# Fitting a nanobody to the surface of RbfA

How can a binder cover exposed hydrophobic side chains while accommodating the charges around them? That is the problem at this site on the 30S ribosome-binding factor RbfA from an unclassified Hydrogenobaculum, where leucines and valines on beta strands lie among acidic and basic residues.

Target sequence: MSKQKDMLKRTIEKEVANILVKDIENIPGFVTVNGVLLSEDGKNVLISISVLEKDKEDAVLKRLQSARDYIRHLLAKRIKTKSLPKIDFVVSKED

Starting nanobody (VHH): DVQLVESGGGLVNPGGSLRLSCAASGRTSRIFAMGWFRQAPGKEREFVVAIIRIGDTRDAVSLEGRFTISRDNAKNTVYLQINSLRPEDTAVYYCASLFKVSEEISDDEDDYDYWGQGTLVTVSS

The predicted pose of the binder on its target:
Amino acid sequence: MSKQKDMLKRTIEKEVANILVKDIENIPGFVTVNGVLLSEDGKNVLISISVLEKDKEDAVLKRLQSARDYIRHLLAKRIKTKSLPKIDFVVSKED
Amino acid sequence: DVQLVESGGGLVNPGGSLRLSCAASGRTSRIFAMGWFRQAPGKEREFVVAIIRIGDTRDAVSLEGRFTISRDNAKNTVYLQINSLRPEDTAVYYCASLFKVSEEISDDEDDYDYWGQGTLVTVSS
């Protein structure tokens, strides 16, 4: 809706993708960030991912969910906002 | 992969209130949204309300806000608060889960992946 909300979504999408590639070790599959949903109140964000290896989807999701606080911490350093949304992950149903 | 169990149905007087629960188990981390549908005798199943994991909701416009959904993610449970009950609200209420991630919450029952067995709500006339 707002230009600022759309820019925040794009920034989160970009920075999370970079964090997953560069800063999170031992992800047991190849992860693509498909998109980001930001809640209406701006306090929560849901990150949609896909995993190339279908048999590794649950393991990847578990790894990313265990790292949510760390990923949010890294994201806070990269995004200069006074209130960083809480993050969560979901595997996209696209097959 | 996901099991949904509804509870809380029963007989209520017109104007009263009722709270339904739906507990999810299994591969719940894949659930994008959970929602409620209802089916009155002799009618097609219709969308009532749904909530996504990050809190945003969608409700059927015809119900005029009398139905409120909330979630408890720690328990993998959603709740349906039904206020100002009318005899027309008599139906079997079904909980359903939606995996497909979308900017807009689907109101199409064919998009929902797993369903509960239903719980009967009867509003006396």

Structures and changes in binding are all computed predictions, unconfirmed by measurement. Numbering runs sequentially along each chain and follows no antibody scheme. Every substitution is in the binder, within the loops CDR1, CDR2 and CDR3. Each design is built on and compared with the template, the best sequence so far, initially the starting nanobody.

## Design 1

What do I52N in CDR2 and E103D in CDR3 do together?

Result: Predicted affinity is higher, and this becomes the template. Neither residue at binder position 52 makes steady contact. The shorter Asp103 still rests on target Leu37 but gives up the salt bridge to target Lys9. In CDR1, Arg27 loses its bridge to target Asp58, while Ser29 gains a backbone-to-backbone hydrogen bond with target Val91 and Arg30 packs against that valine. This closer fit may explain the gain, though neither substitution is isolated.

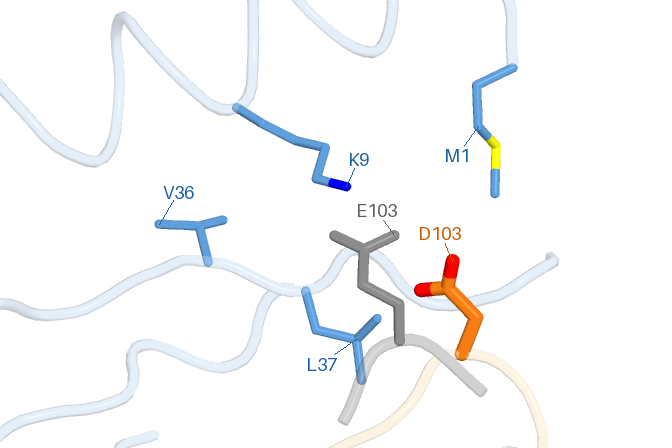
E103D near target Lys9 and Leu37, with the old side chain gray, the new one orange and target residues blue. Throughout, dashed lines are the polar contacts of just the one model drawn; a bond that most other predictions lack is treated as absent in the text.

## Design 2

How does S102M, a longer, hydrophobic side chain in CDR3, fare?

Result: Predicted affinity is about the same, so the template stays. Methionine, like serine, only grazes target Leu37. The CDR1 contacts with target Val91 disappear without evident cost, which cautions against crediting them alone for the earlier gain.

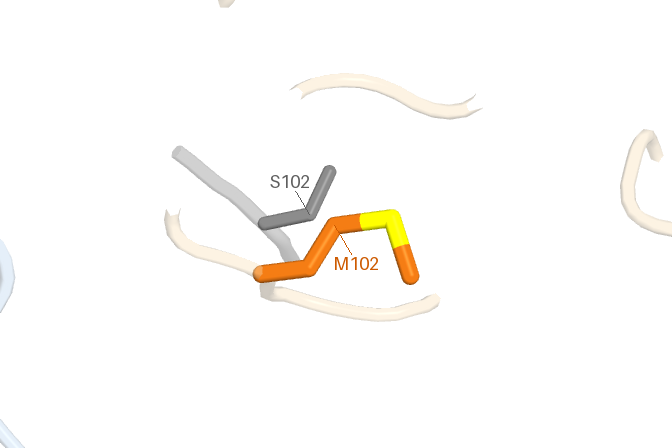
S102M, with no target residue close enough to draw.

## Design 3

What follows from I54N in CDR2 with S102F and D113W in CDR3?

Result: This is expected to be a much weaker binder, and it has no reliable modelled placement. In the template, binder Ile54 lies against target Leu37, Ser39, Asn44 and Leu46, and binder Asp113 pairs with target Lys93. Polar asparagine plausibly suits the leucines poorly, but the lost charge or added aromatic bulk could also contribute.

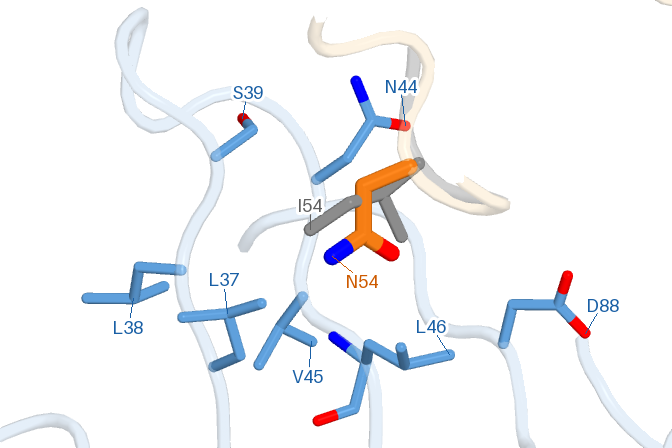
I54N laid onto the template's pose, near target Leu37, Ser39, Asn44 and Leu46.

## Design 4

What happens when D56I replaces a charge in CDR2 with a hydrocarbon?

Result: Predicted affinity is lower. Binder Asp56 packs against target Ser39 and Glu40 and hydrogen-bonds to the Glu40 backbone; isoleucine keeps only the Ser39 contact. Binder Arg27 and Arg30 gain salt bridges to target Asp58, but Ser29 loses its bond to target Val91. Aspartate's hydrogen bond seems worth the discomfort of sitting beside another negative charge.

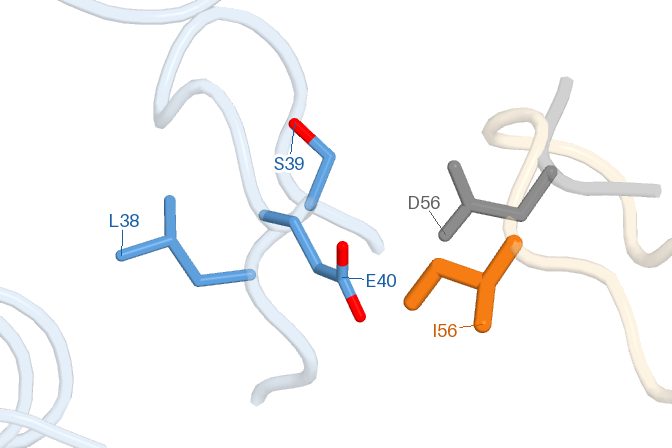
D56I beside target Leu38, Ser39 and Glu40.

## Design 5

How do S29A, R53M and D103N, one in each loop, combine?

Result: The design is expected to be a stronger binder and becomes the template. Binder Ala29 retains the contacts with target Leu61 and Val91, adds packing against Glu57 and Asp58, and hydrogen-bonds to Asp58 through its backbone. Binder Met53 keeps arginine's contacts with target Leu46 and Val90, and Asn103 stays on target Leu37. Binder Phe99 and Asp113 both release target Lys93, suggesting those contacts are dispensable. Alanine's snug fit may help, but the substitutions are not separated.

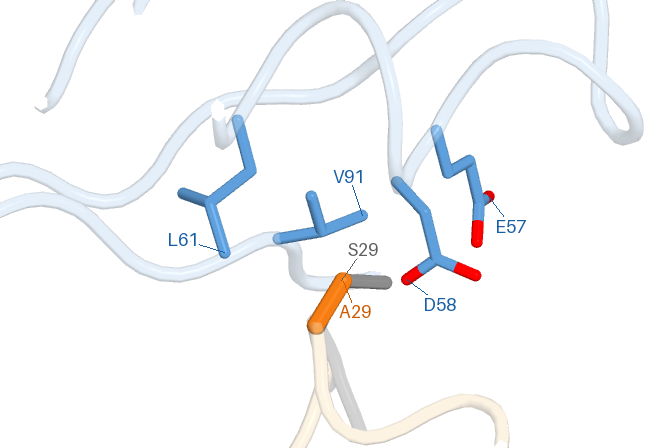
S29A among target Glu57, Asp58, Leu61 and Val91.

## Design 6

What is the effect of R30H in CDR1 with D56A in CDR2?

Result: Predicted affinity is far lower, and the binder's position is uncertain. In the template, binder Arg30 forms a salt bridge with target Glu57 and leans on Val91. Histidine is shorter and mostly uncharged, while alanine cannot offer aspartate's hydrogen bond to target Glu40. Either loss could matter.

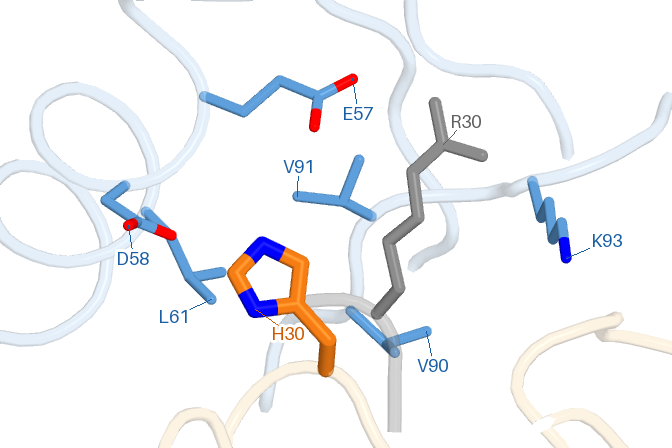
R30H near target Glu57, Asp58 and Val91.

## Design 7

What comes of making A29L, I54Q and V101I across the three loops?

Result: A much weaker binder is expected, with no convincing pose. Leucine may crowd the space where binder Ala29 meets target Glu57, Asp58, Leu61 and Val91, and glutamine again puts a polar group in place of binder Ile54. Binder Val101 has only glancing contacts to begin with. The responsibility cannot be divided.

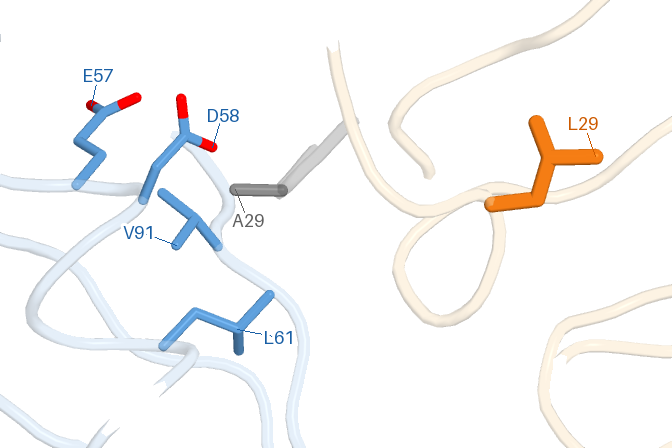
A29L laid onto the template's pose, among target Glu57, Asp58, Leu61 and Val91.

## Design 8

What does M53R, restoring the original CDR2 residue, do?

Result: Predicted affinity is higher, making this the template. Arginine packs against target Leu46 and Val90 as methionine does, and neighboring binder Ile54 adds contact with target Val45. Nearby target Asp88, arginine's partner in the starting design, may favor a positive charge, although no steady salt bridge forms here. Design 5 thus probably improves despite R53M.

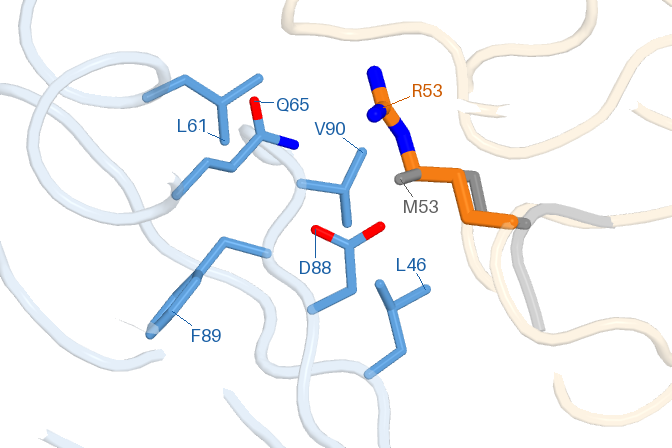
M53R near target Leu46, Asp88 and Val90.

## Design 9

Does R58K, exchanging positive residues in CDR2, make a difference?

Result: Predicted affinity is essentially unchanged, and the template is retained. Neither side chain at binder position 58 touches the target consistently, which fits the neutral outcome.

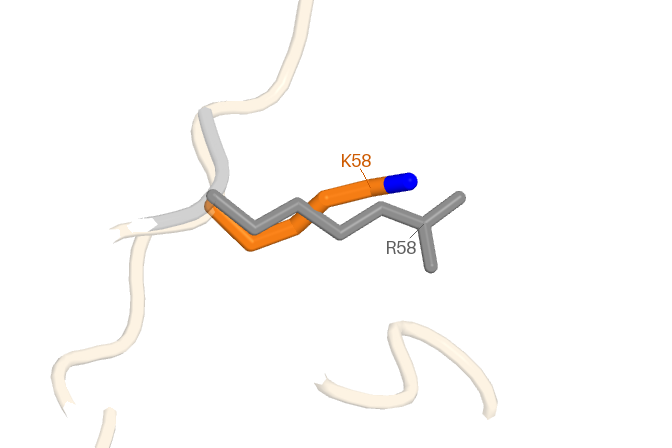
R58K, with no target residue within drawing range.

## Design 10

How does CDR1 respond to R27K and R30Y?

Result: Predicted affinity is much lower. Binder Lys27 loses arginine's faint contact with target Asp58. Binder Tyr30 still touches target Val91, but trades the Glu57 salt bridge for packing and a hydrogen bond. Binder Ala29 also loses its hold on target Glu57 and Asp58, and a new bridge from binder Arg53 to target Asp88 does not compensate. As in design 6, losing Arg30 is a plausible but unisolated cause.

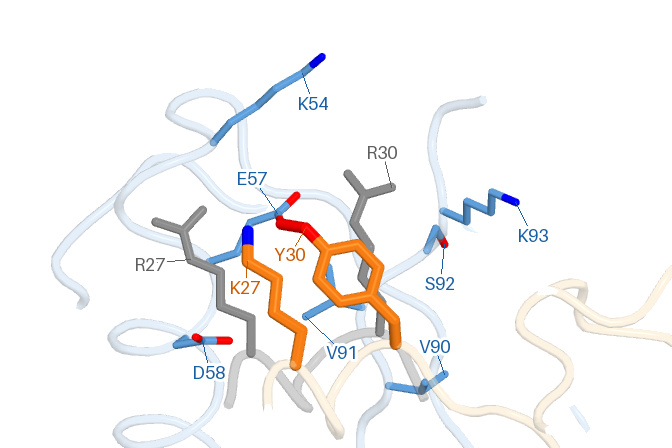
R30Y and R27K near target Lys54, Glu57, Asp58 and Val91.

## Design 11

What happens when F32M replaces a CDR1 ring with a flexible chain?

Result: This single substitution is expected to give a far weaker binder. Binder Phe32 spans target Leu37 and Leu46, whereas methionine reaches only Leu46, and binder Ile54 loses target Val45. Hydrophobicity alone appears insufficient; the ring's size and shape probably matter.

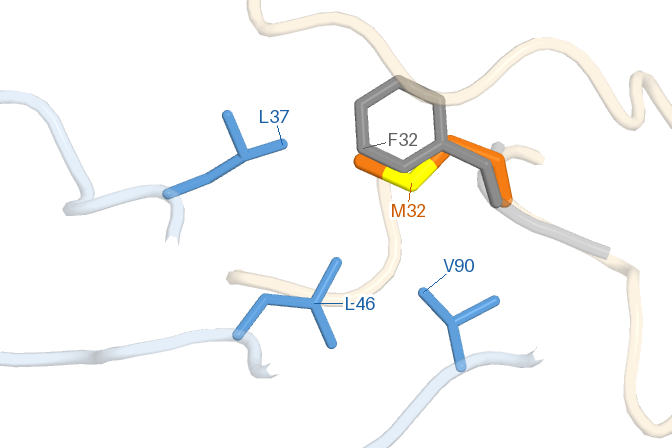
F32M beside target Leu37, Leu46 and Val90.

## Design 12

What do T28V in CDR1, N52W in CDR2 and F99Y in CDR3 bring?

Result: Predicted affinity is far lower, and no dependable arrangement emerges. Binder Thr28 bonds to target Asp58 through its backbone, which valine could also do, and binder Phe99 has no steady contact. Tryptophan may be too bulky where binder Asn52 brushes target Leu37, but the template's contacts do not settle the cause.

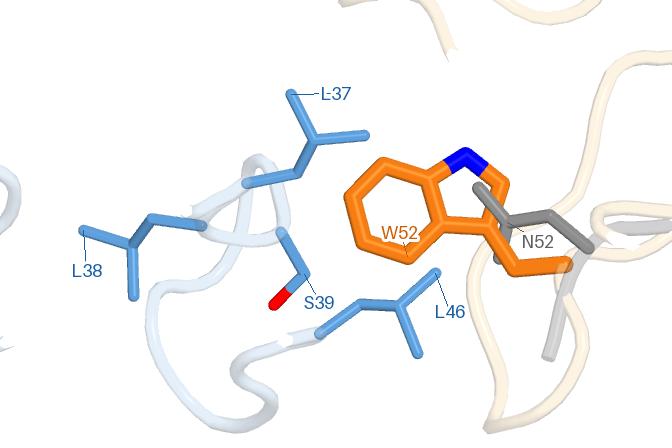
N52W near target Leu37, Leu38, Ser39 and Leu46.

## Design 13

How does I54F, an aromatic substitution in CDR2, perform alone?

Result: A much weaker binder is expected, and its placement is unreliable. Binder Ile54 nestles among target Leu37, Ser39, Asn44, Val45 and Leu46. Phenylalanine is also hydrophobic, so its larger, flat shape is the likely difficulty.

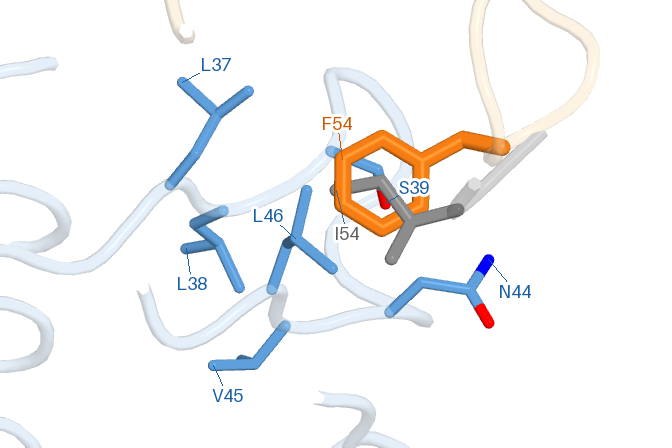
I54F among target Leu37, Ser39, Asn44, Val45 and Leu46.

## Design 14

What results from I31V, I54V and S102Y, one per loop?

Result: Predicted affinity is much lower. Binder positions 31 and 102 remain marginal, skimming target Val90 and Leu37 respectively. Binder Val54, one carbon smaller than isoleucine, loses target Leu37 while keeping its other neighbors. That gap may be costly, though the accompanying substitutions prevent a firm assignment.

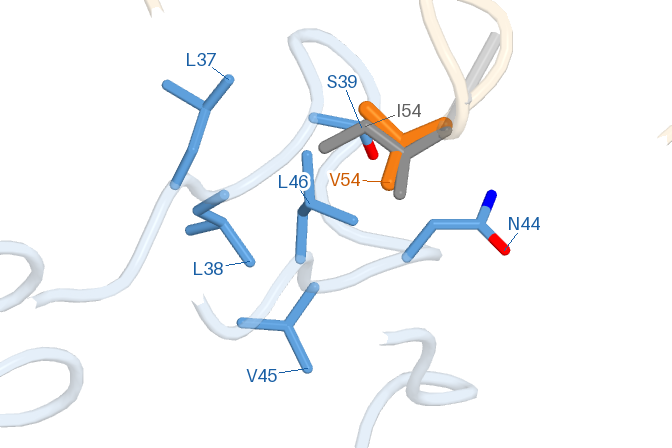
I54V among target Leu37, Ser39, Asn44, Val45 and Leu46.

## Design 15

What is the outcome of pairing R27N and F32W in CDR1?

Result: The design is expected to bind far more weakly and lacks a credible pose. Binder Arg27 has little contact to lose, so suspicion falls on tryptophan, which may overfill the space Phe32 occupies against target Leu37 and Leu46. It is not tested alone.

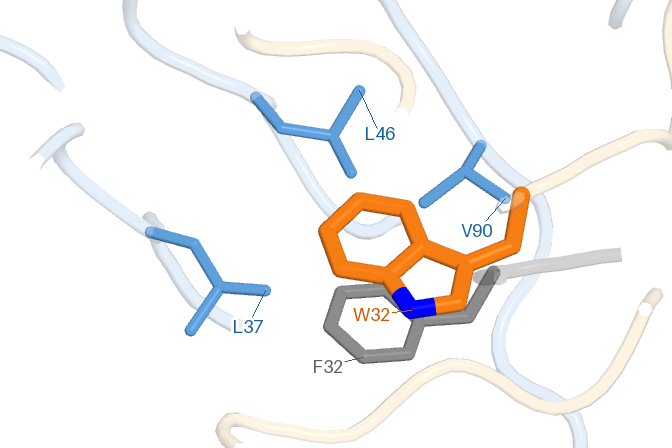
F32W beside target Leu37, Leu46 and Val90.

## Design 16

How do R27Y in CDR1 and R53K in CDR2 affect the design?

Result: Predicted affinity is lower. Binder Tyr27 gains packing and a hydrogen bond with target Glu57. Binder Lys53 keeps target Leu46 and bonds to the Phe89 backbone, but loses Val90. Considered alongside methionine, this suggests position 53 benefits from both arginine's reach and its charge, though R27Y may share the cost.

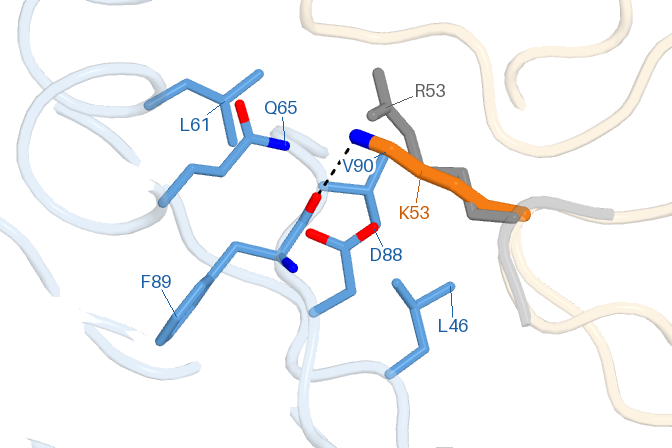
R53K near target Leu46, Asp88, Phe89 and Val90.

## Design 17

What do G26K and R27Y in CDR1 do alongside V101I in CDR3?

Result: A weaker binder is expected. Binder Ile101 packs more fully against target Val90, Tyr27 merely brushes target Asp58, and Lys26 loses glycine's slight contact there. These small differences do not explain the decline; losing glycine's backbone flexibility is one possibility.

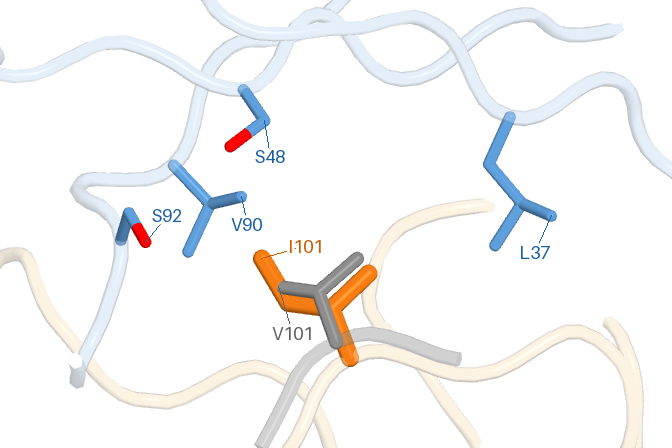
V101I near target Leu37, Val90 and Ser92.

## Design 18

What happens with I54F and D56P in CDR2 plus F99I in CDR3?

Result: Predicted affinity is far lower, with no well-defined pose. I54F alone already does this in design 13. Proline also removes the binder aspartate that bonds to target Glu40, while binder Phe99 has no steady contact to surrender. Their separate effects are hidden.

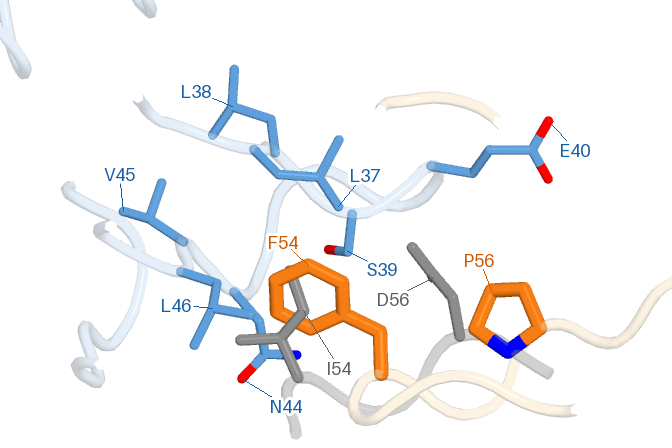
I54F and D56P near target Leu37, Ser39, Glu40 and Leu46.

## The resulting nanobody

Design 8 is the best overall, carrying S29A, I52N and E103N relative to the start. Its predicted affinity is far higher than the starting nanobody's, and its interface is modelled with confidence.

Final sequence: DVQLVESGGGLVNPGGSLRLSCAASGRTARIFAMGWFRQAPGKEREFVVAINRIGDTRDAVSLEGRFTISRDNAKNTVYLQINSLRPEDTAVYYCASLFKVSNEISDDEDDYDYWGQGTLVTVSS

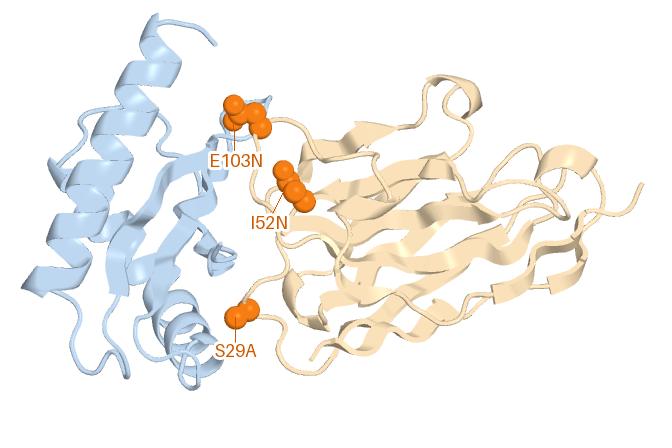
The final complex, with the target pale blue, the binder pale orange and side chains that differ from the start as orange spheres.

## What this target wants

The predictions favor closely fitted hydrophobic side chains over target Leu37 and Leu46: phenylalanine at binder position 32 and isoleucine at 54. Binder Arg53 extends this packing to target Val90, and Asn103 rests on Leu37.

Around that core, they favor a small residue at binder position 29, whose backbone bonds to target Asp58 and Val91, with the Thr28 backbone also engaging Asp58. Binder Arg30 supplies a positive charge for target Glu57, and Asp56 a hydrogen-bond acceptor for the target Glu40 backbone. The evidence for positions 32, 53, 54 and 56 includes single substitutions; that for 29, 30 and 103 comes only from combinations.

The predictions discourage resizing Phe32 or Ile54, making position 54 polar, or replacing Arg30 or Asp56. Nor do they reward salt bridges for their own sake: designs that lose them can improve, and designs that gain them can decline.